Shaping a minibinder against amidophosphoribosyltransferase

A tryptophan on a strand of the target is the landmark of this site, its broad ring lying among nonpolar side chains and loops with exposed backbone. The target is amidophosphoribosyltransferase from Pseudomonadota, possibly a single domain of it, and the binder is a helical miniprotein of 63 residues. Structures and outcomes alike are computed predictions, unconfirmed by experiment.

Target sequence: MKTNIKPLYGSWKEGFALDKHTEWSKPLGENSAGHMQFDTKRTEAGEALYQLKYKQDWSQLYPLARCLADNIKIRFPDVHFVLPMPASTRRTRQPVTEIVQMVSKITGLPHFDHLLLKESGGTPLKNLTGRQEKLDAIGERFSVFDQIQNDGCWKVVVIDDIYHTGASLESACQVLRGYSKVNKIYVATLTRR

Starting binder: GLREILRELRRELRELRGLPPQEQVERMREIYPRYLERVPPEDEDVIDEVRFRFAEDVILRRR

Predicted complex (target, then binder):
Amino acid sequence: MKTNIKPLYGSWKEGFALDKHTEWSKPLGENSAGHMQFDTKRTEAGEALYQLKYKQDWSQLYPLARCLADNIKIRFPDVHFVLPMPASTRRTRQPVTEIVQMVSKITGLPHFDHLLLKESGGTPLKNLTGRQEKLDAIGERFSVFDQIQNDGCWKVVVIDDIYHTGASLESACQVLRGYSKVNKIYVATLTRR
Amino acid sequence: GLREILRELRRELRELRGLPPQEQVERMREIYPRYLERVPPEDEDVIDEVRFRFAEDVILRRR
């Protein structure tokens, strides 16, 4: 699979995406309803992810996971285990979880699918005084299930499908930084926008 | 055979138990590929299970 590694910057030690999601996008003009239409070409990684996520083409799982695993091994040689970003929607099969399971198999790194959890809800916006507080309230909220009994100062990589603004990954990173058993956080995604 | 390979793998993993927890996980990762290449593809899941159980024991349960 063709890749073009992109750095991801945030509260984590180091992060990367395999490639951009979209290679190019061209405006085509408005449709009869007044909405702008686009002609879009995805990168090879972006197309594989699209087919996996929206067309349920599970044959894309291994090529994506192989590329991710190989880059994790090269770029994060000191990492101890892998975590999936929790899914927002219920599905019979979760693409990010299955990518993580396969990355774990390829790299030899253990995975824990329920250490990092997604919560619902937030503070009502009318009770917030600042712009940052309002942004935090509409962002995703995460927690850690403290199943790690050994205080080994663990180094982790959090895996997600697409990086866009980084808001979800930042929120998850902040929660993990507050967890005493995690020492270092890396991030890896299949694509970025 | 597979039984002999598993016996050797488990012995080598037991020798790690005196090391710091992070180092046990790191050394297991270095050891594991040597055992994977000694089994046919249909037996790789057995090797994977031993690896996962070792890592879970080190990380989730204790020192």

Binder helix 2 meets target His80 and Trp154, while helix 3 runs from target Lys105 past Pro110 to the loop bearing Gln149 and Asn150. Each variant is made from, and compared with, the best design so far, called the parent. Mutations carry forward only when a variant improves on it.

The first variant has lysine in place of Tyr32 in helix 2 and leucine in place of Arg62 in the binder's tail. The tyrosine grazes target Lys105 and Gly108, and the arginine grazes Gln149. The pair scores below the parent. The model cannot place this binder reliably, and neither mutation can be blamed alone.

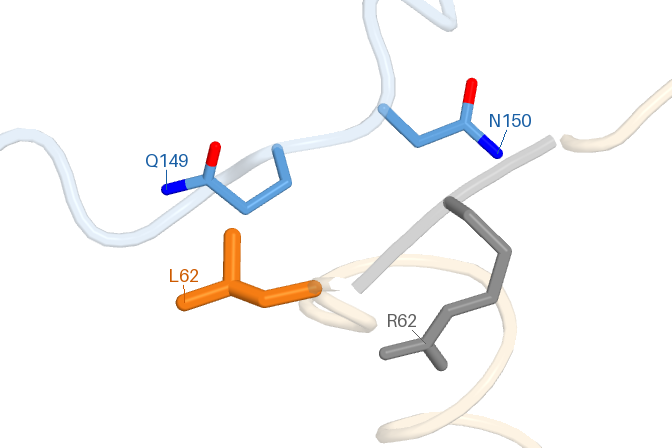
Leucine in place of Arg62 near target Gln149 and Asn150, with the variant laid onto the parent's pose, the old side chain gray, the new one orange and target residues blue. In every panel, a dashed line is a polar contact in that particular model; a bond that most other predictions lack is treated as absent in the text.

Next comes valine in place of Leu60, which ends helix 3, rests against target Phe112, Gln147 and Ile148, and shares a backbone hydrogen bond with Gln149. The mutation is predicted to be neutral. Valine keeps that bond and trades the old packing for contact with Gln149 and a backbone bond to Asn150, while binder Asp48 loses its salt bridge. Gains and losses may cancel.

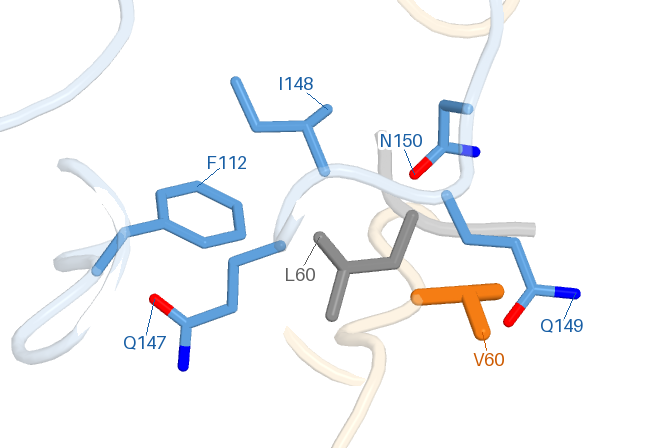
Valine in place of Leu60, beside target Phe112 and Gln147 through Asn150.

Alanine in place of Val58 shortens a helix 3 residue whose backbone bonds to target Asn150. This variant scores level with the parent. The bond survives, presumably because it needs no particular side chain, and neighboring Ile59 shifts its backbone bonding from target Gln149 toward Asn150.

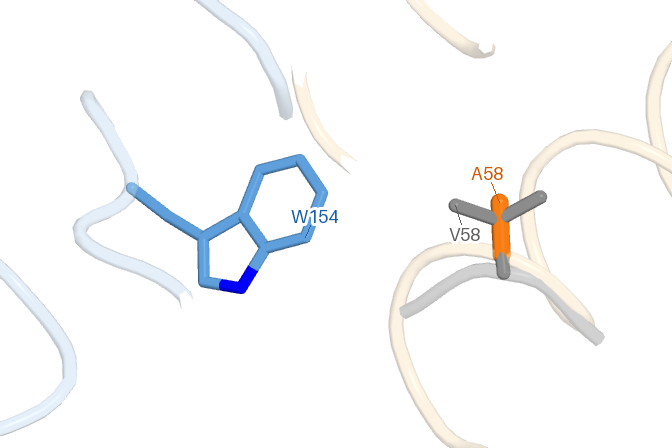
Alanine in place of Val58, shown with target Trp154.

Glutamate in place of Arg61 reverses the charge of a tail residue that only brushes target Gln149. The result is a poorer predicted binder, with no dependable placement. Negative charge may be unwelcome here, but so light a contact explains little.

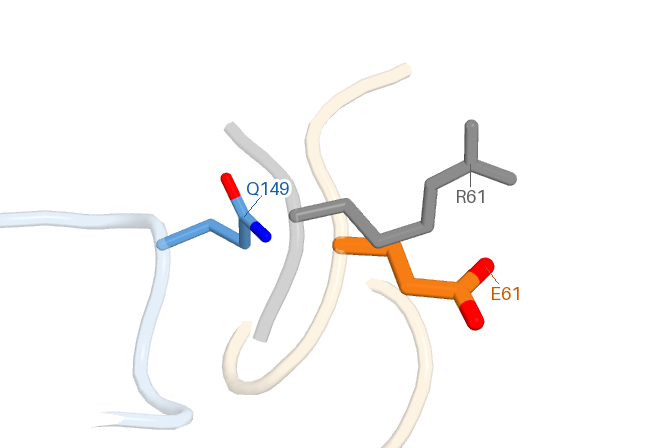
Glutamate in place of Arg61, near target Gln149.

Glutamate in place of Asp45 lengthens a helix 3 side chain that forms a salt bridge with target Lys105. The prediction hardly moves. Glu45 finds no lasting partner, and binder Asp48 also loses its bridge to Lys105. These charge pairs seem to contribute little, as is common where water competes for them.

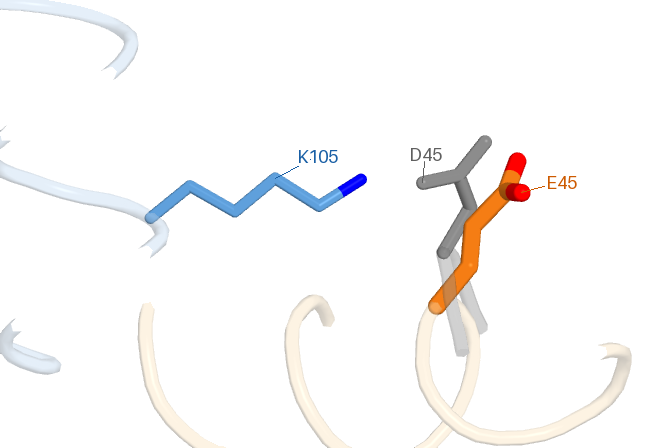
Glutamate in place of Asp45, near target Lys105.

Another variant combines glutamine in place of Arg51 with glycine in place of Ala55. These helix 3 residues lie against target Gly108 and Pro110, respectively. By the model, the variant is less likely to bind. Its position on the target is uncertain, and either mutation could be responsible.

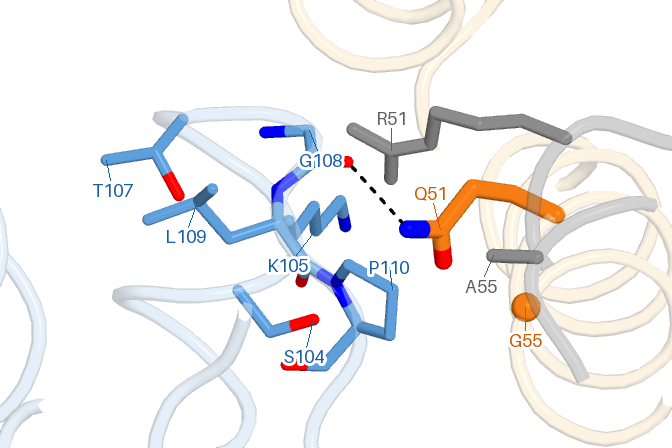
Glutamine in place of Arg51 and glycine in place of Ala55, with target Lys105, Gly108 and Pro110.

Glycine in place of Ala55, taken alone, removes the methyl group that meets target Pro110. It scores below the parent and gives no reliable placement, so glycine is enough to do harm without the change at position 51. Lost packing and a more flexible helix are both plausible causes.

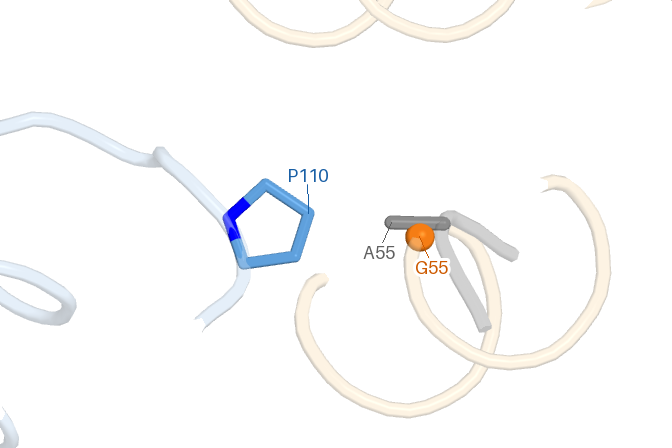
Glycine in place of Ala55, opposite target Pro110.

Histidine in place of Asp48 comes together with glycine in place of Arg61. The aspartate, in helix 3, leans on target Lys105 and forms a salt bridge with it, while the arginine skims Gln149. This is a better predicted binder and becomes the parent. His48 touches Lys105 only lightly, Gly61 does the same with Gln149 and Asn150, and some packing elsewhere disappears. The contacts do not explain the gain, which belongs to the pair.

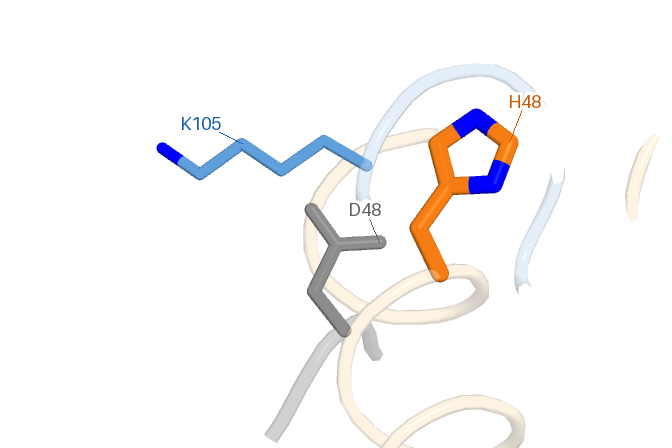
Histidine in place of Asp48, beside target Lys105.

Now consider proline in place of Ile59. This helix 3 residue nestles among target Phe81, Phe112, Ile148 and Trp154, and its backbone pairs with those of Gln149 and Asn150. The mutation is predicted to be strongly deleterious, and no trustworthy complex emerges. Proline lacks an amide hydrogen and distorts helices, so it probably upsets both the backbone pairing and the packing.

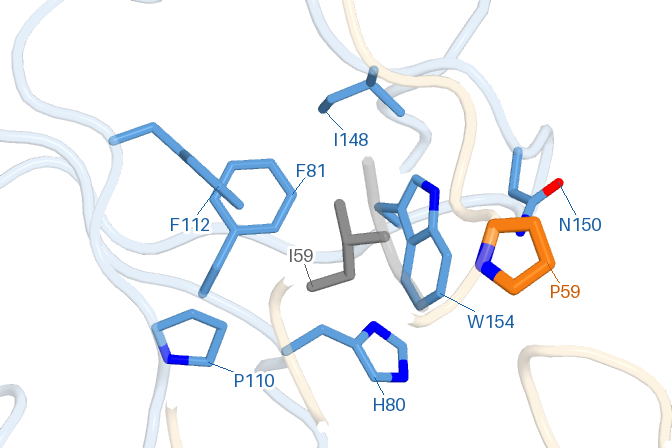
Proline in place of Ile59, laid onto the parent's pose among target Phe81, Phe112, Ile148 and Trp154.

Glutamate in place of Leu60 is paired with lysine in place of Arg63. The leucine contacts target Phe112 and Gln147, whereas the terminal arginine has no regular partner. The variant scores far below the parent and cannot be positioned with confidence. A charge beside the Phe112 ring is the likelier cause, though the mutations are not separated.

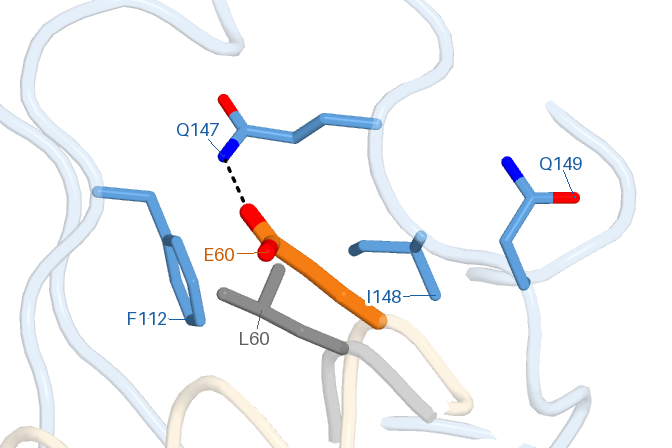
Glutamate in place of Leu60, near target Phe112, Gln147, Ile148 and Gln149.

Isoleucine in place of Ala55 enlarges the residue facing target Pro110, and leucine in place of Arg63 alters the free end of the tail. Together they leave binding about as likely as before, by the model. Ile55 still meets Pro110, Leu63 stays unengaged, and Ile59 loses its backbone bond to target Gln149. Position 55 apparently has room, with no evident reward for nonpolar bulk.

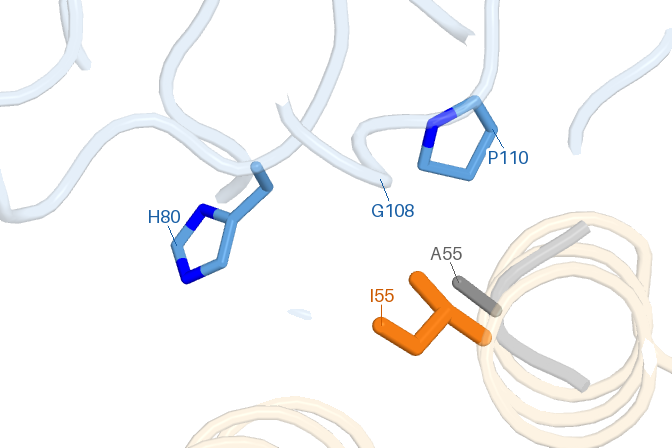
Isoleucine in place of Ala55, with target His80, Gly108 and Pro110.

Phenylalanine in place of Ile59 brings a ring to the pocket lined by target Phe81, Phe112, Ile148 and Trp154. It scores about the same as the parent. The ring keeps these neighbors and adds Pro110, but the backbone bond to Asn150 goes, and binder Glu56 and Leu60 lose contact with Phe112. The larger side chain may fit only at its neighbors' expense.

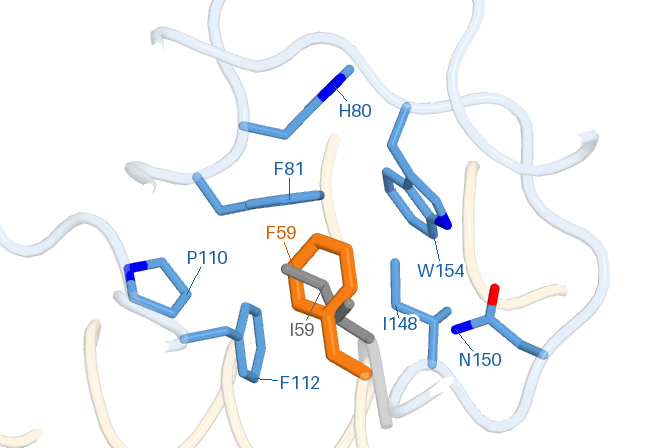
Phenylalanine in place of Ile59, among target Phe81, Pro110, Phe112, Ile148 and Trp154.

Methionine in place of Ile59 offers the same pocket an unbranched chain. The mutation is predicted to be beneficial and is kept. Met59 preserves isoleucine's packing partners and its backbone bonds to target Gln149 and Asn150. Binder Gln22 gains contacts with target Cys153 and Trp154, while binder Pro21 leaves that tryptophan. A flexible chain plausibly fills the pocket without straining the backbone pairing.

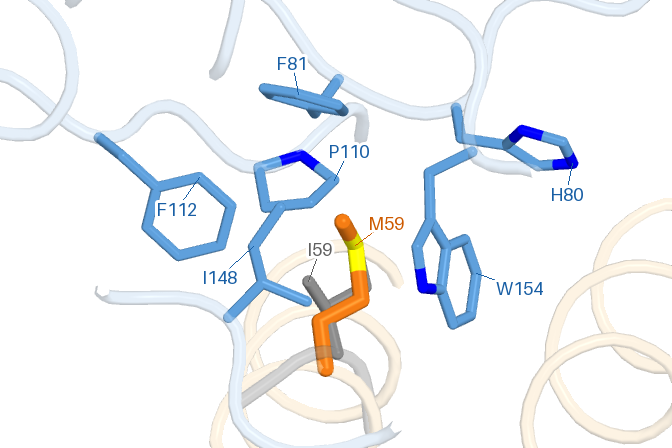
Methionine in place of Ile59, among target Phe81, Phe112, Ile148 and Trp154.

Serine in place of Gly61 adds a small polar side chain where the tail brushes target Gln149 and Asn150. The variant is a poorer predicted binder. Ser61 bonds to Asn150 through its backbone and Arg62 bonds to Gln149, but Val58 loses its bond to Asn150 and Leu60 comes off target Gln147. The tail's new bonds may displace more useful ones made by the helix.

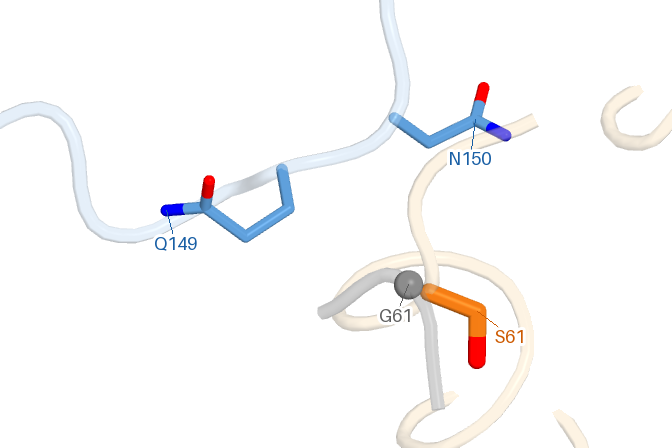
Serine in place of Gly61, beside target Gln149 and Asn150.

Threonine in place of Arg51 shortens a helix 3 residue that now bonds to the backbone of target Thr107 and rests on Gly108. This variant scores far above the parent and replaces it. Thr51 itself makes no persistent contact. In helix 2, however, Pro21, Glu26 and Arg29 gain packing against target Trp154, His80 and Leu109, respectively, although Gln22 leaves target Cys153 and Arg29 leaves target Asp78. Removing the long, charged chain may let the binder settle better as a whole.

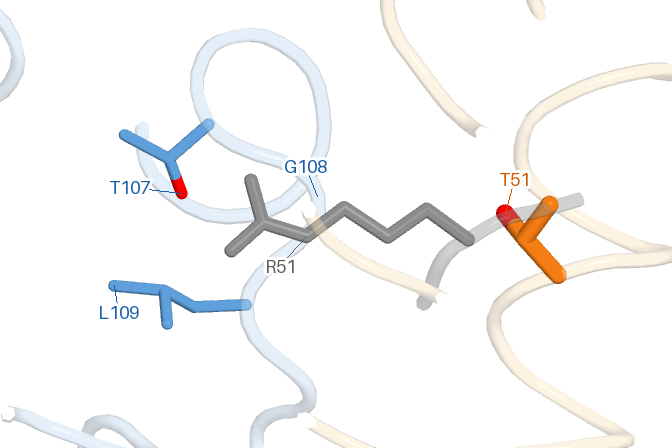
Threonine in place of Arg51, near target Thr107, Gly108 and Leu109.

Glutamine in place of Tyr32 removes a helix 2 ring that, in this parent, lies across target Lys105, Thr107 and Gly108 and bonds to the Lys105 backbone. By the model, binding becomes much less likely. Gln32 scarcely reaches Thr107 and Gly108. Despite some new bonds elsewhere, binder Glu26 and Arg29 lose packing and Asp45 loses its salt bridge. Tyrosine's flat ring and hydroxyl probably brace the interface, consistent with the earlier loss when lysine is one of the mutations.

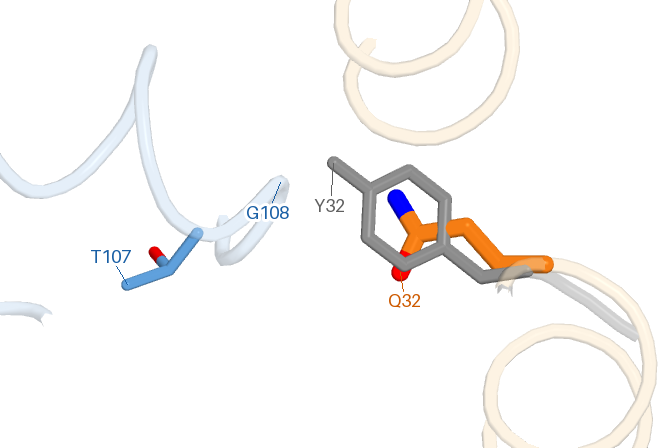
Glutamine in place of Tyr32 near target Thr107 and Gly108, with the parent laid onto the variant's pose.

Glutamine in place of Ala55 puts a longer, polar chain against target Pro110. The result is a better predicted binder, and the mutation is retained. Gln55 keeps the proline contact and bonds to the backbone of target Gly108. Binder Glu56 gains contact with target Phe112, while Arg29 loses target Leu109. The added hydrogen bond may be what isoleucine cannot supply.

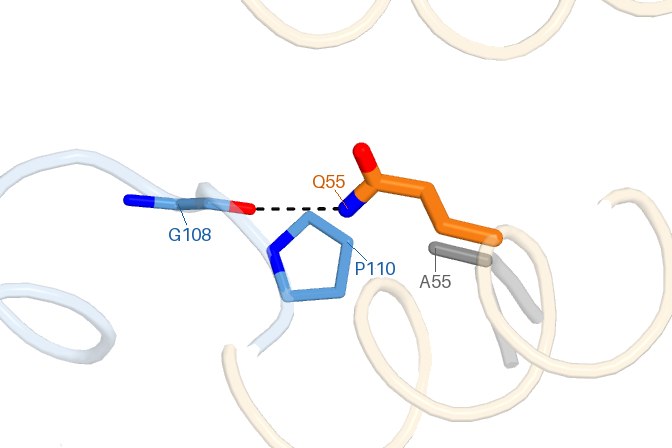
Glutamine in place of Ala55, with target Gly108 and Pro110.

This variant is the best overall. It carries His48, Thr51, Gln55, Met59 and Gly61, scores far above the starting design, and has a confidently predicted interface.

Final binder: GLREILRELRRELRELRGLPPQEQVERMREIYPRYLERVPPEDEDVIHEVTFRFQEDVMLGRR

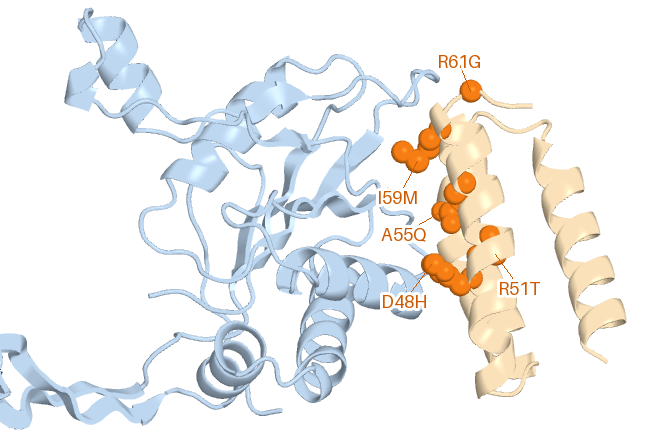
The whole final complex, with the target pale blue, the binder pale orange and side chains that differ from the start as orange spheres.

The predictions favor a flexible nonpolar side chain at binder position 59, filling the pocket beside target Trp154 while the backbone pairs with Gln149 and Asn150. They favor tyrosine at 32 and glutamine at 55, each combining packing with a hydrogen bond to target backbone, and a nonpolar residue at 60. Binder Pro21, Val25, Glu26 and Arg29 complete the contact around target Trp154 and His80, though they are never varied. Threonine is much preferred to arginine at 51, glycine is preferred to serine at 61, and salt bridges to target Lys105 appear dispensable. The predictions argue against proline at 59, glycine at 55, loss of the tyrosine at 32, and glutamate at 61 or, less certainly, at 60.